The target is an ACT domain-containing protein: MTVQQLSVFIENKAGTLLKVLELLKEAKIQLIASTIADTVEYGIYRIICSEPMRAYNTLKEANISVALSDVFALTLDNQVGRAADAIKIFSDAKIGITYMYSFLLGDKGILIFRTDNPDRAREVIILNNLSFVADKDLSSLI

The starting antibody Fv, with heavy (H:) and light (L:) chains each numbered sequentially: VH: QITLKESGPTLVKPTQTLTLTCTFSGFSVDDIEIAVSWIRQPPGKALEWLALIFWVDKVFNNPSLKSRLTVTKDTSKNQVVLTMTNMDPVDTATYYCARGDIIHGFDYWGQGTLVTVSS VL: DIQMTQSPSSLSTSVGDRVTITCRASQGVSYKLAWYQQKPGKAPKLLIYEATFLQSGVASRFSGSGSGTDFTFTISSLQPEDVATYFCQQYYYTPYTFGQGTKLEIK

All structures and binding outcomes here are computational predictions, and none has been measured.

Trial 1. Following H:Ile32Val and H:His104Arg, this binder is predicted to bind more tightly than the starting design. The smaller valine keeps contact with target Ala67 and Ser69 but no longer reaches Arg114. Histidine at H:104 only grazes target Thr98, and arginine does little more, brushing Ile97 as well. These contacts do not explain the gain, and neither edit can be credited alone. Both are carried forward in the current lead.

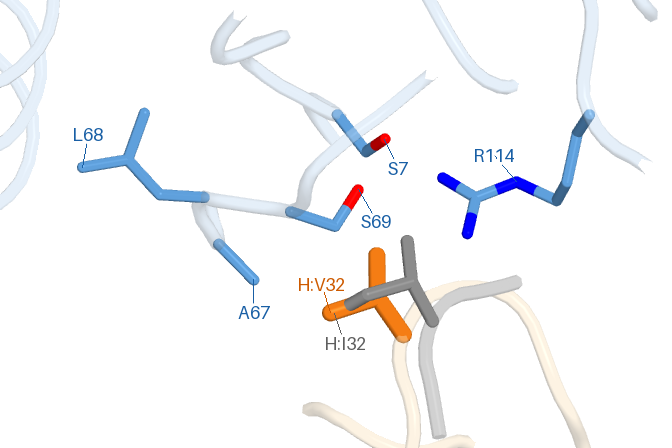
H:Ile32Val near target Ala67, Ser69 and Arg114, with the old side chain in gray, the new one in orange and target residues in blue. The close-ups each come from a single predicted structure, whose polar contacts are dashed; the discussion ignores those that don't recur across predictions.

Trial 2. Predicted consequence of H:Trp55Phe and L:Thr94Arg: weakened binding. The smaller ring at H:55 stays against target Ile44 and picks up Ala67, but loses Phe9. At L:94, a salt bridge replaces a hydrogen bond to target Glu41, while the backbone hydrogen bond persists. H:Phe60 also shifts from target Glu41 and Tyr42 to Phe9, and H:Ile102 leaves target Ile44. The new charge pair may not make up for this disturbed packing. Neither edit is kept.

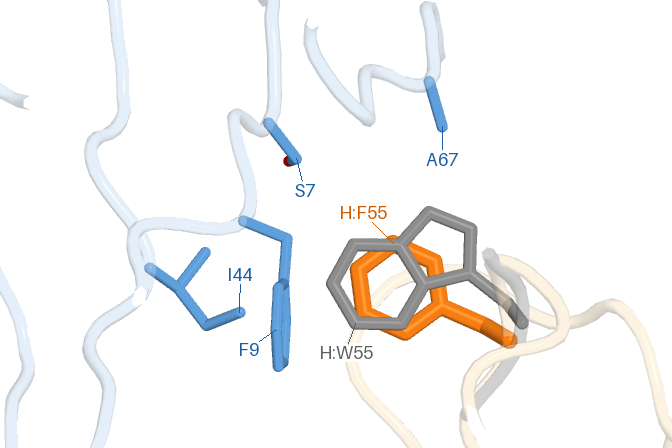
H:Trp55Phe with target Ser7, Phe9, Ile44 and Ala67.

Trial 3. For the H:Glu33Asp and H:Ile102Leu variant, we'd expect binding to be far weaker than the current lead's. Aspartate retains the salt bridge to target Arg46 and the hydrogen bond to Tyr99 but, being a carbon shorter, loses the hydrogen bonds to Gln5 and Ser7. Leucine branches differently from isoleucine and gives up target Thr39. Reach and shape appear to matter even when the chemistry is conserved, though the effects of the edits cannot be separated. Both are dropped.

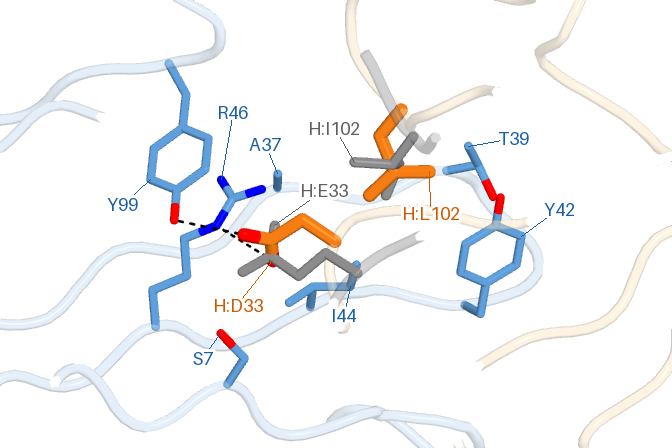
H:Glu33Asp and H:Ile102Leu with target Ser7, Thr39, Ile44, Arg46 and Tyr99.

Trial 4. H:Ile103Asn is expected to improve binding. Isoleucine only skims target Thr98, whereas asparagine hydrogen-bonds to Arg46 and rests against Tyr99. Its neighbour H:Arg104 now forms a hydrogen bond to target Thr98 and a salt bridge to Asp116, and L:Tyr49 bonds to the backbone of target Ile97. A small amide seems to suit this polar patch better than a hydrocarbon, and it may help the loop settle. The edit joins the current lead.

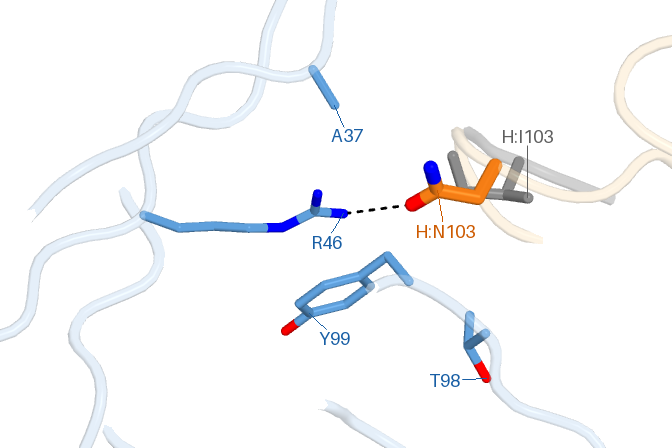
H:Ile103Asn with target Ala37, Arg46, Thr98 and Tyr99.

Trial 5. Following H:Ile102Gly and H:Asn103Ile, this binder is predicted to bind far less tightly. H:Ile102 lies across target Ala37 to Thr39 and Tyr42 to Ile44, while glycine, with no side chain, hardly reaches Tyr42. Reverting H:103 removes its contacts with target Arg46 and Tyr99, and H:Arg104 lets go of target Thr98 and Asp116. Lost packing and lost polar bonds probably both contribute. The current lead stands.

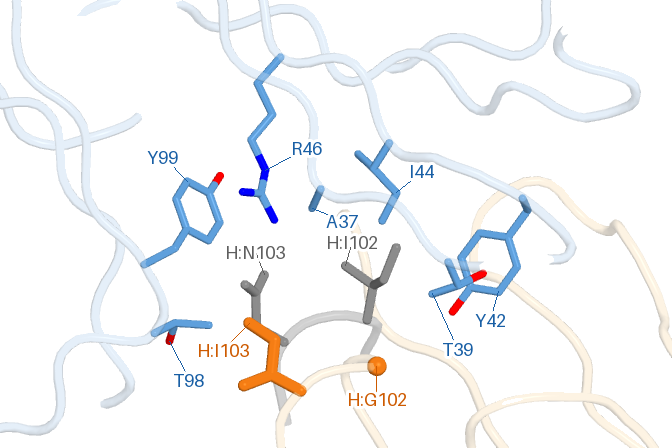
H:Ile102Gly and H:Asn103Ile with target Ala37, Tyr42, Ile44, Arg46 and Tyr99.

Trial 6. Computed consequence of L:Ser56Asn and L:Tyr92Lys: weakened binding. Asparagine keeps the hydrogen bond to the backbone of target Lys94 and adds contact with Lys94 and Gly96, but loses serine's bond to Asp116. Lysine at L:92 preserves the backbone pairing and contact with target Val40, yet does not cover Thr39 as the ring does. H:Asn103 and H:Arg104 also slip from target Tyr99 and Thr98, respectively, so several losses could be responsible. Both edits are set aside.

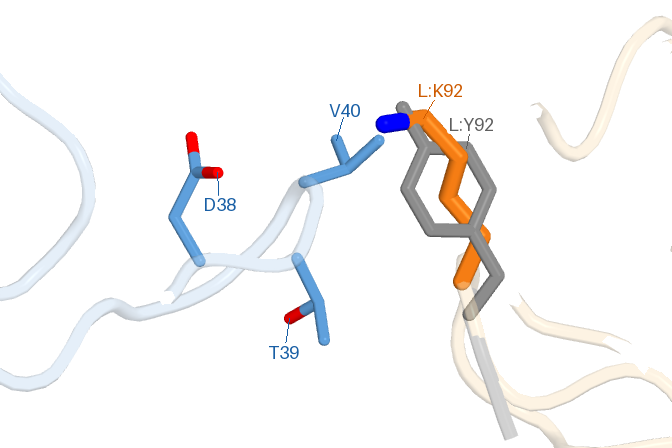
L:Tyr92Lys with target Asp38, Thr39 and Val40.

Trial 7. For the H:Phe54Trp variant, we'd expect binding to be on par with the current lead's. Either ring sits against target Phe9 and Tyr42, suggesting that this aromatic patch has room for the larger one. Nearby changes may cancel out: gains include a hydrogen bond from L:Tyr96 to target Tyr42, while H:Phe60 and L:Tyr93 lose touch with target Glu41. The current lead is unchanged.

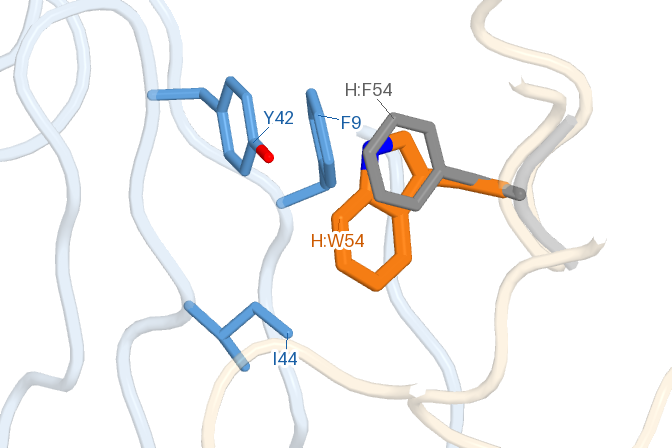
H:Phe54Trp with target Phe9, Tyr42 and Ile44.

Trial 8. H:Phe54Trp together with L:Tyr96His is expected to improve binding. Tryptophan again meets target Phe9 and Tyr42. Histidine hydrogen-bonds to target Tyr42, which the current lead's tyrosine only brushes, and H:Trp55 extends onto target Ser7 and Ala67. Since H:Phe54Trp alone is neutral, the gain points to histidine, by itself or in partnership with tryptophan. Tyrosine also bonds to target Tyr42 in trial 7, so the fit of the smaller ring may matter more than the bond itself. Both edits enter the current lead.

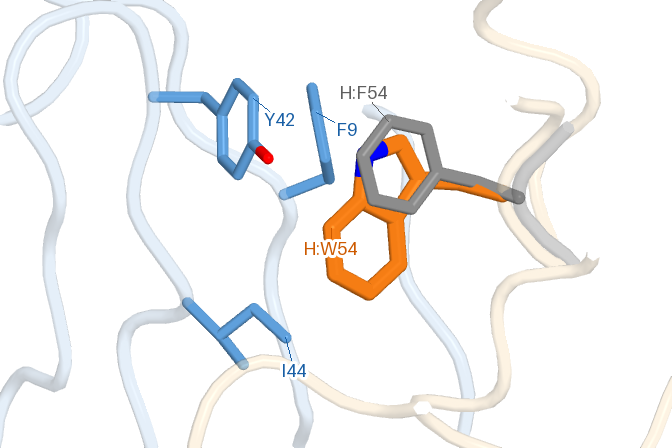
H:Phe54Trp beside target Phe9, Tyr42 and Ile44.

Trial 9. Following H:Phe60Tyr, this binder is predicted to bind about as tightly as the current lead. The ring remains on target Phe9 and Tyr42, and the added hydroxyl bonds to Glu11. That bond may only repay the cost of taking both polar groups away from water. The edit is not adopted.

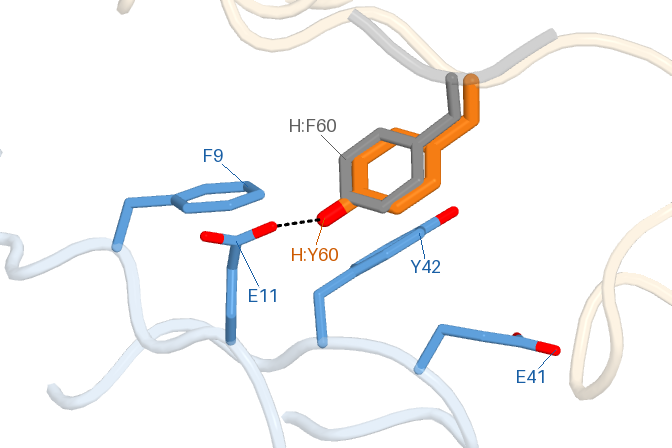
H:Phe60Tyr with target Phe9, Glu11, Glu41 and Tyr42.

Trial 10. Modelled consequence of H:Glu33Arg: greatly weakened binding. Glutamate forms a salt bridge with target Arg46, hydrogen-bonds to Ser7 and Tyr99, and lies against Ile44. Arginine forfeits all of these and brings its positive charge close to target Arg114. Repulsion probably compounds the loss of the polar network. The current lead keeps glutamate.

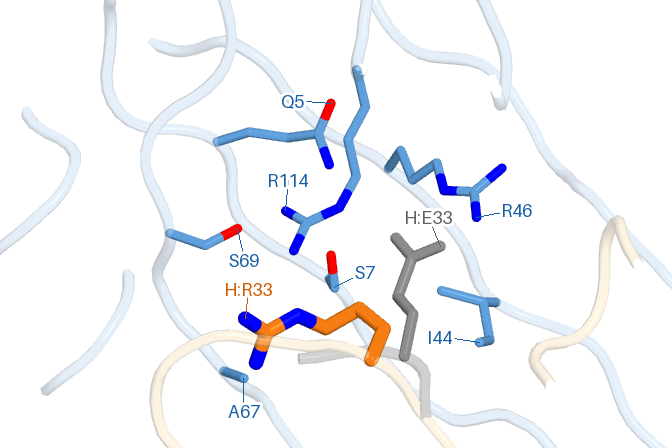
H:Glu33Arg with target Ser7, Ile44, Arg46 and Arg114.

Trial 11. For the H:Glu33Arg and L:Tyr93His variant, we'd expect binding to be far weaker than the current lead's. Histidine touches target Val40 just as tyrosine does. Arginine now leans on target Arg114, despite their like charges, and bonds to the backbone of Thr115, while H:Asp31 gains a salt bridge to target Arg114. These additions apparently cannot replace the glutamate network, and trial 10 suggests that H:Glu33Arg is enough to explain the drop. Neither edit is kept.

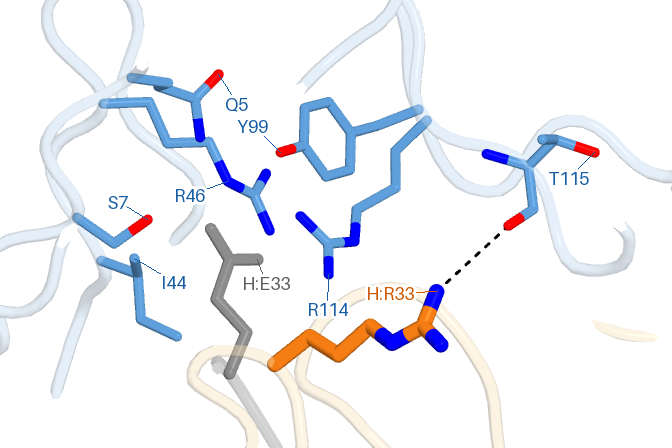
H:Glu33Arg with target Arg46, Tyr99, Arg114 and Thr115.

Trial 12. H:Glu33Trp is expected to weaken binding sharply. The bulky ring rests on target Arg114 and makes none of glutamate's contacts. H:Val32 also loses target Ser69, and H:Trp55 loses target Ser7 and Ala67. Because tryptophan is uncharged, a large loss at this position does not seem to require charge repulsion. The edit is discarded.

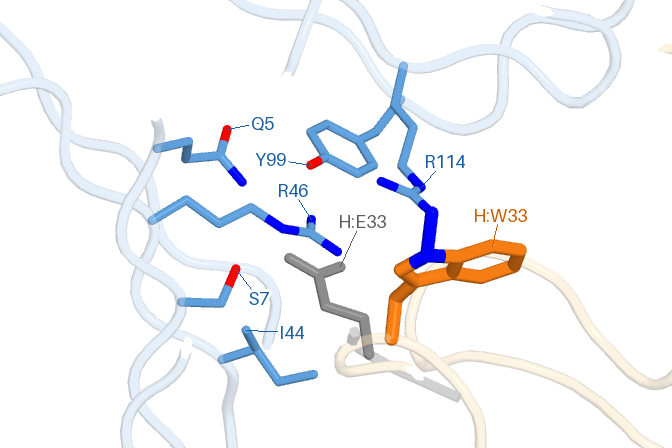
H:Glu33Trp with target Ser7, Arg46, Tyr99 and Arg114.

Trial 13. Following H:Phe60Tyr and L:Tyr92Gly, this binder is predicted to bind less tightly. H:Tyr60 repeats the contacts it makes in trial 9, where it is neutral, which implicates the glycine. L:Gly92 still pairs with the backbone of target Val40 but has no side chain to cover Thr39 and Val40. The ring's packing therefore appears to count, and glycine may also loosen the loop. The current lead stands.

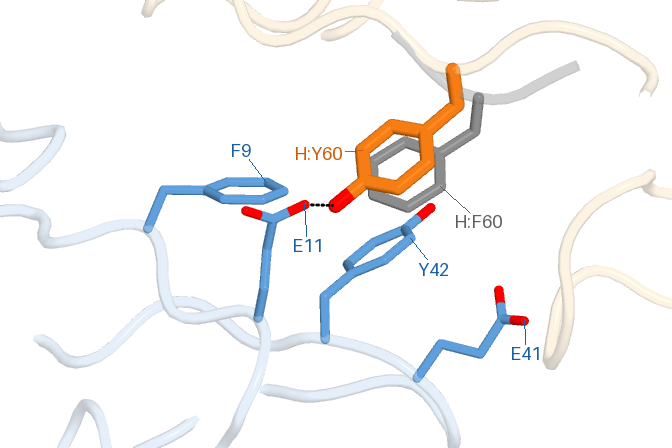
H:Phe60Tyr beside target Phe9, Glu11, Glu41 and Tyr42.

Trial 14. Predicted consequence of H:Val32Ser and H:Glu33Phe: greatly weakened binding. Serine makes only faint contact where valine sits against target Ala67 and Ser69. Phenylalanine touches target Tyr99 and Arg114 but can form neither glutamate's hydrogen bonds nor its salt bridge. H:Asp31 again pairs with target Arg114 without rescuing the design. The result fits the other replacements of H:Glu33, though serine may share the blame. Both edits are dropped.

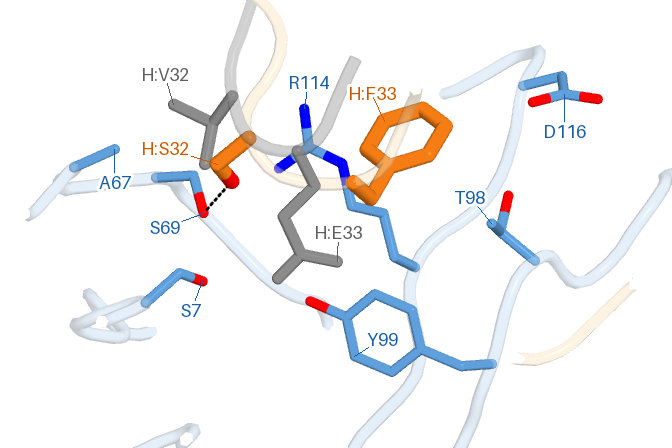
H:Val32Ser and H:Glu33Phe with target Ser7, Ala67, Ser69, Tyr99 and Arg114.

The best design overall comes from trial 8 and carries H:Ile32Val, H:Phe54Trp, H:Ile103Asn, H:His104Arg and L:Tyr96His. It is predicted to bind far better than the starting design, and its interface is modelled with confidence.

Its sequence: VH: QITLKESGPTLVKPTQTLTLTCTFSGFSVDDVEIAVSWIRQPPGKALEWLALIWWVDKVFNNPSLKSRLTVTKDTSKNQVVLTMTNMDPVDTATYYCARGDINRGFDYWGQGTLVTVSS VL: DIQMTQSPSSLSTSVGDRVTITCRASQGVSYKLAWYQQKPGKAPKLLIYEATFLQSGVASRFSGSGSGTDFTFTISSLQPEDVATYFCQQYYYTPHTFGQGTKLEIK

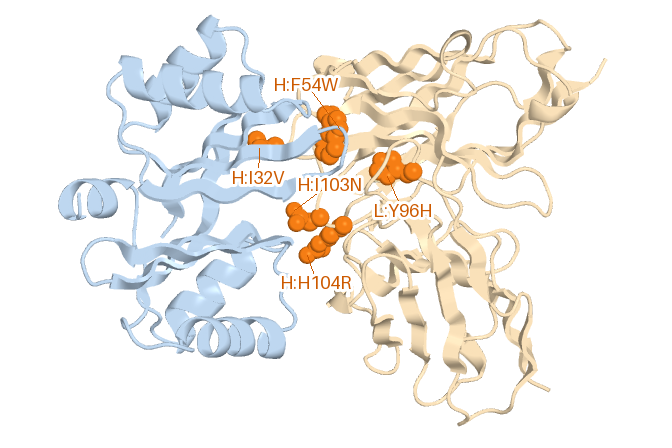
The whole final complex, with the target in pale blue, the binder in pale orange and side chains that differ from the start as orange spheres.

Above all, the predictions favor glutamate at H:33, with the charge to pair with target Arg46 and the length to bond to Ser7 as well as Tyr99. Every variant that replaces it fares far worse. In the third heavy-chain loop, they favor a branched hydrophobic isoleucine at H:102 over target Ala37, Thr39, Tyr42 and Ile44, a small amide at H:103 facing target Arg46, and arginine at H:104 within reach of target Asp116.

Around target Phe9 and Tyr42, the favored design places aromatic rings at H:54, H:55 and H:60, with histidine at L:96 alongside. On the target loop from Thr39 to Glu41, it retains the ring of L:Tyr92 and the hydrogen bonds of L:Thr94. The predictions argue against positive or bulky aromatic residues at H:33 and against glycine at H:102 or L:92. They also caution against assuming that conservative swaps are harmless, or that an extra hydrogen bond or salt bridge is a gain in itself.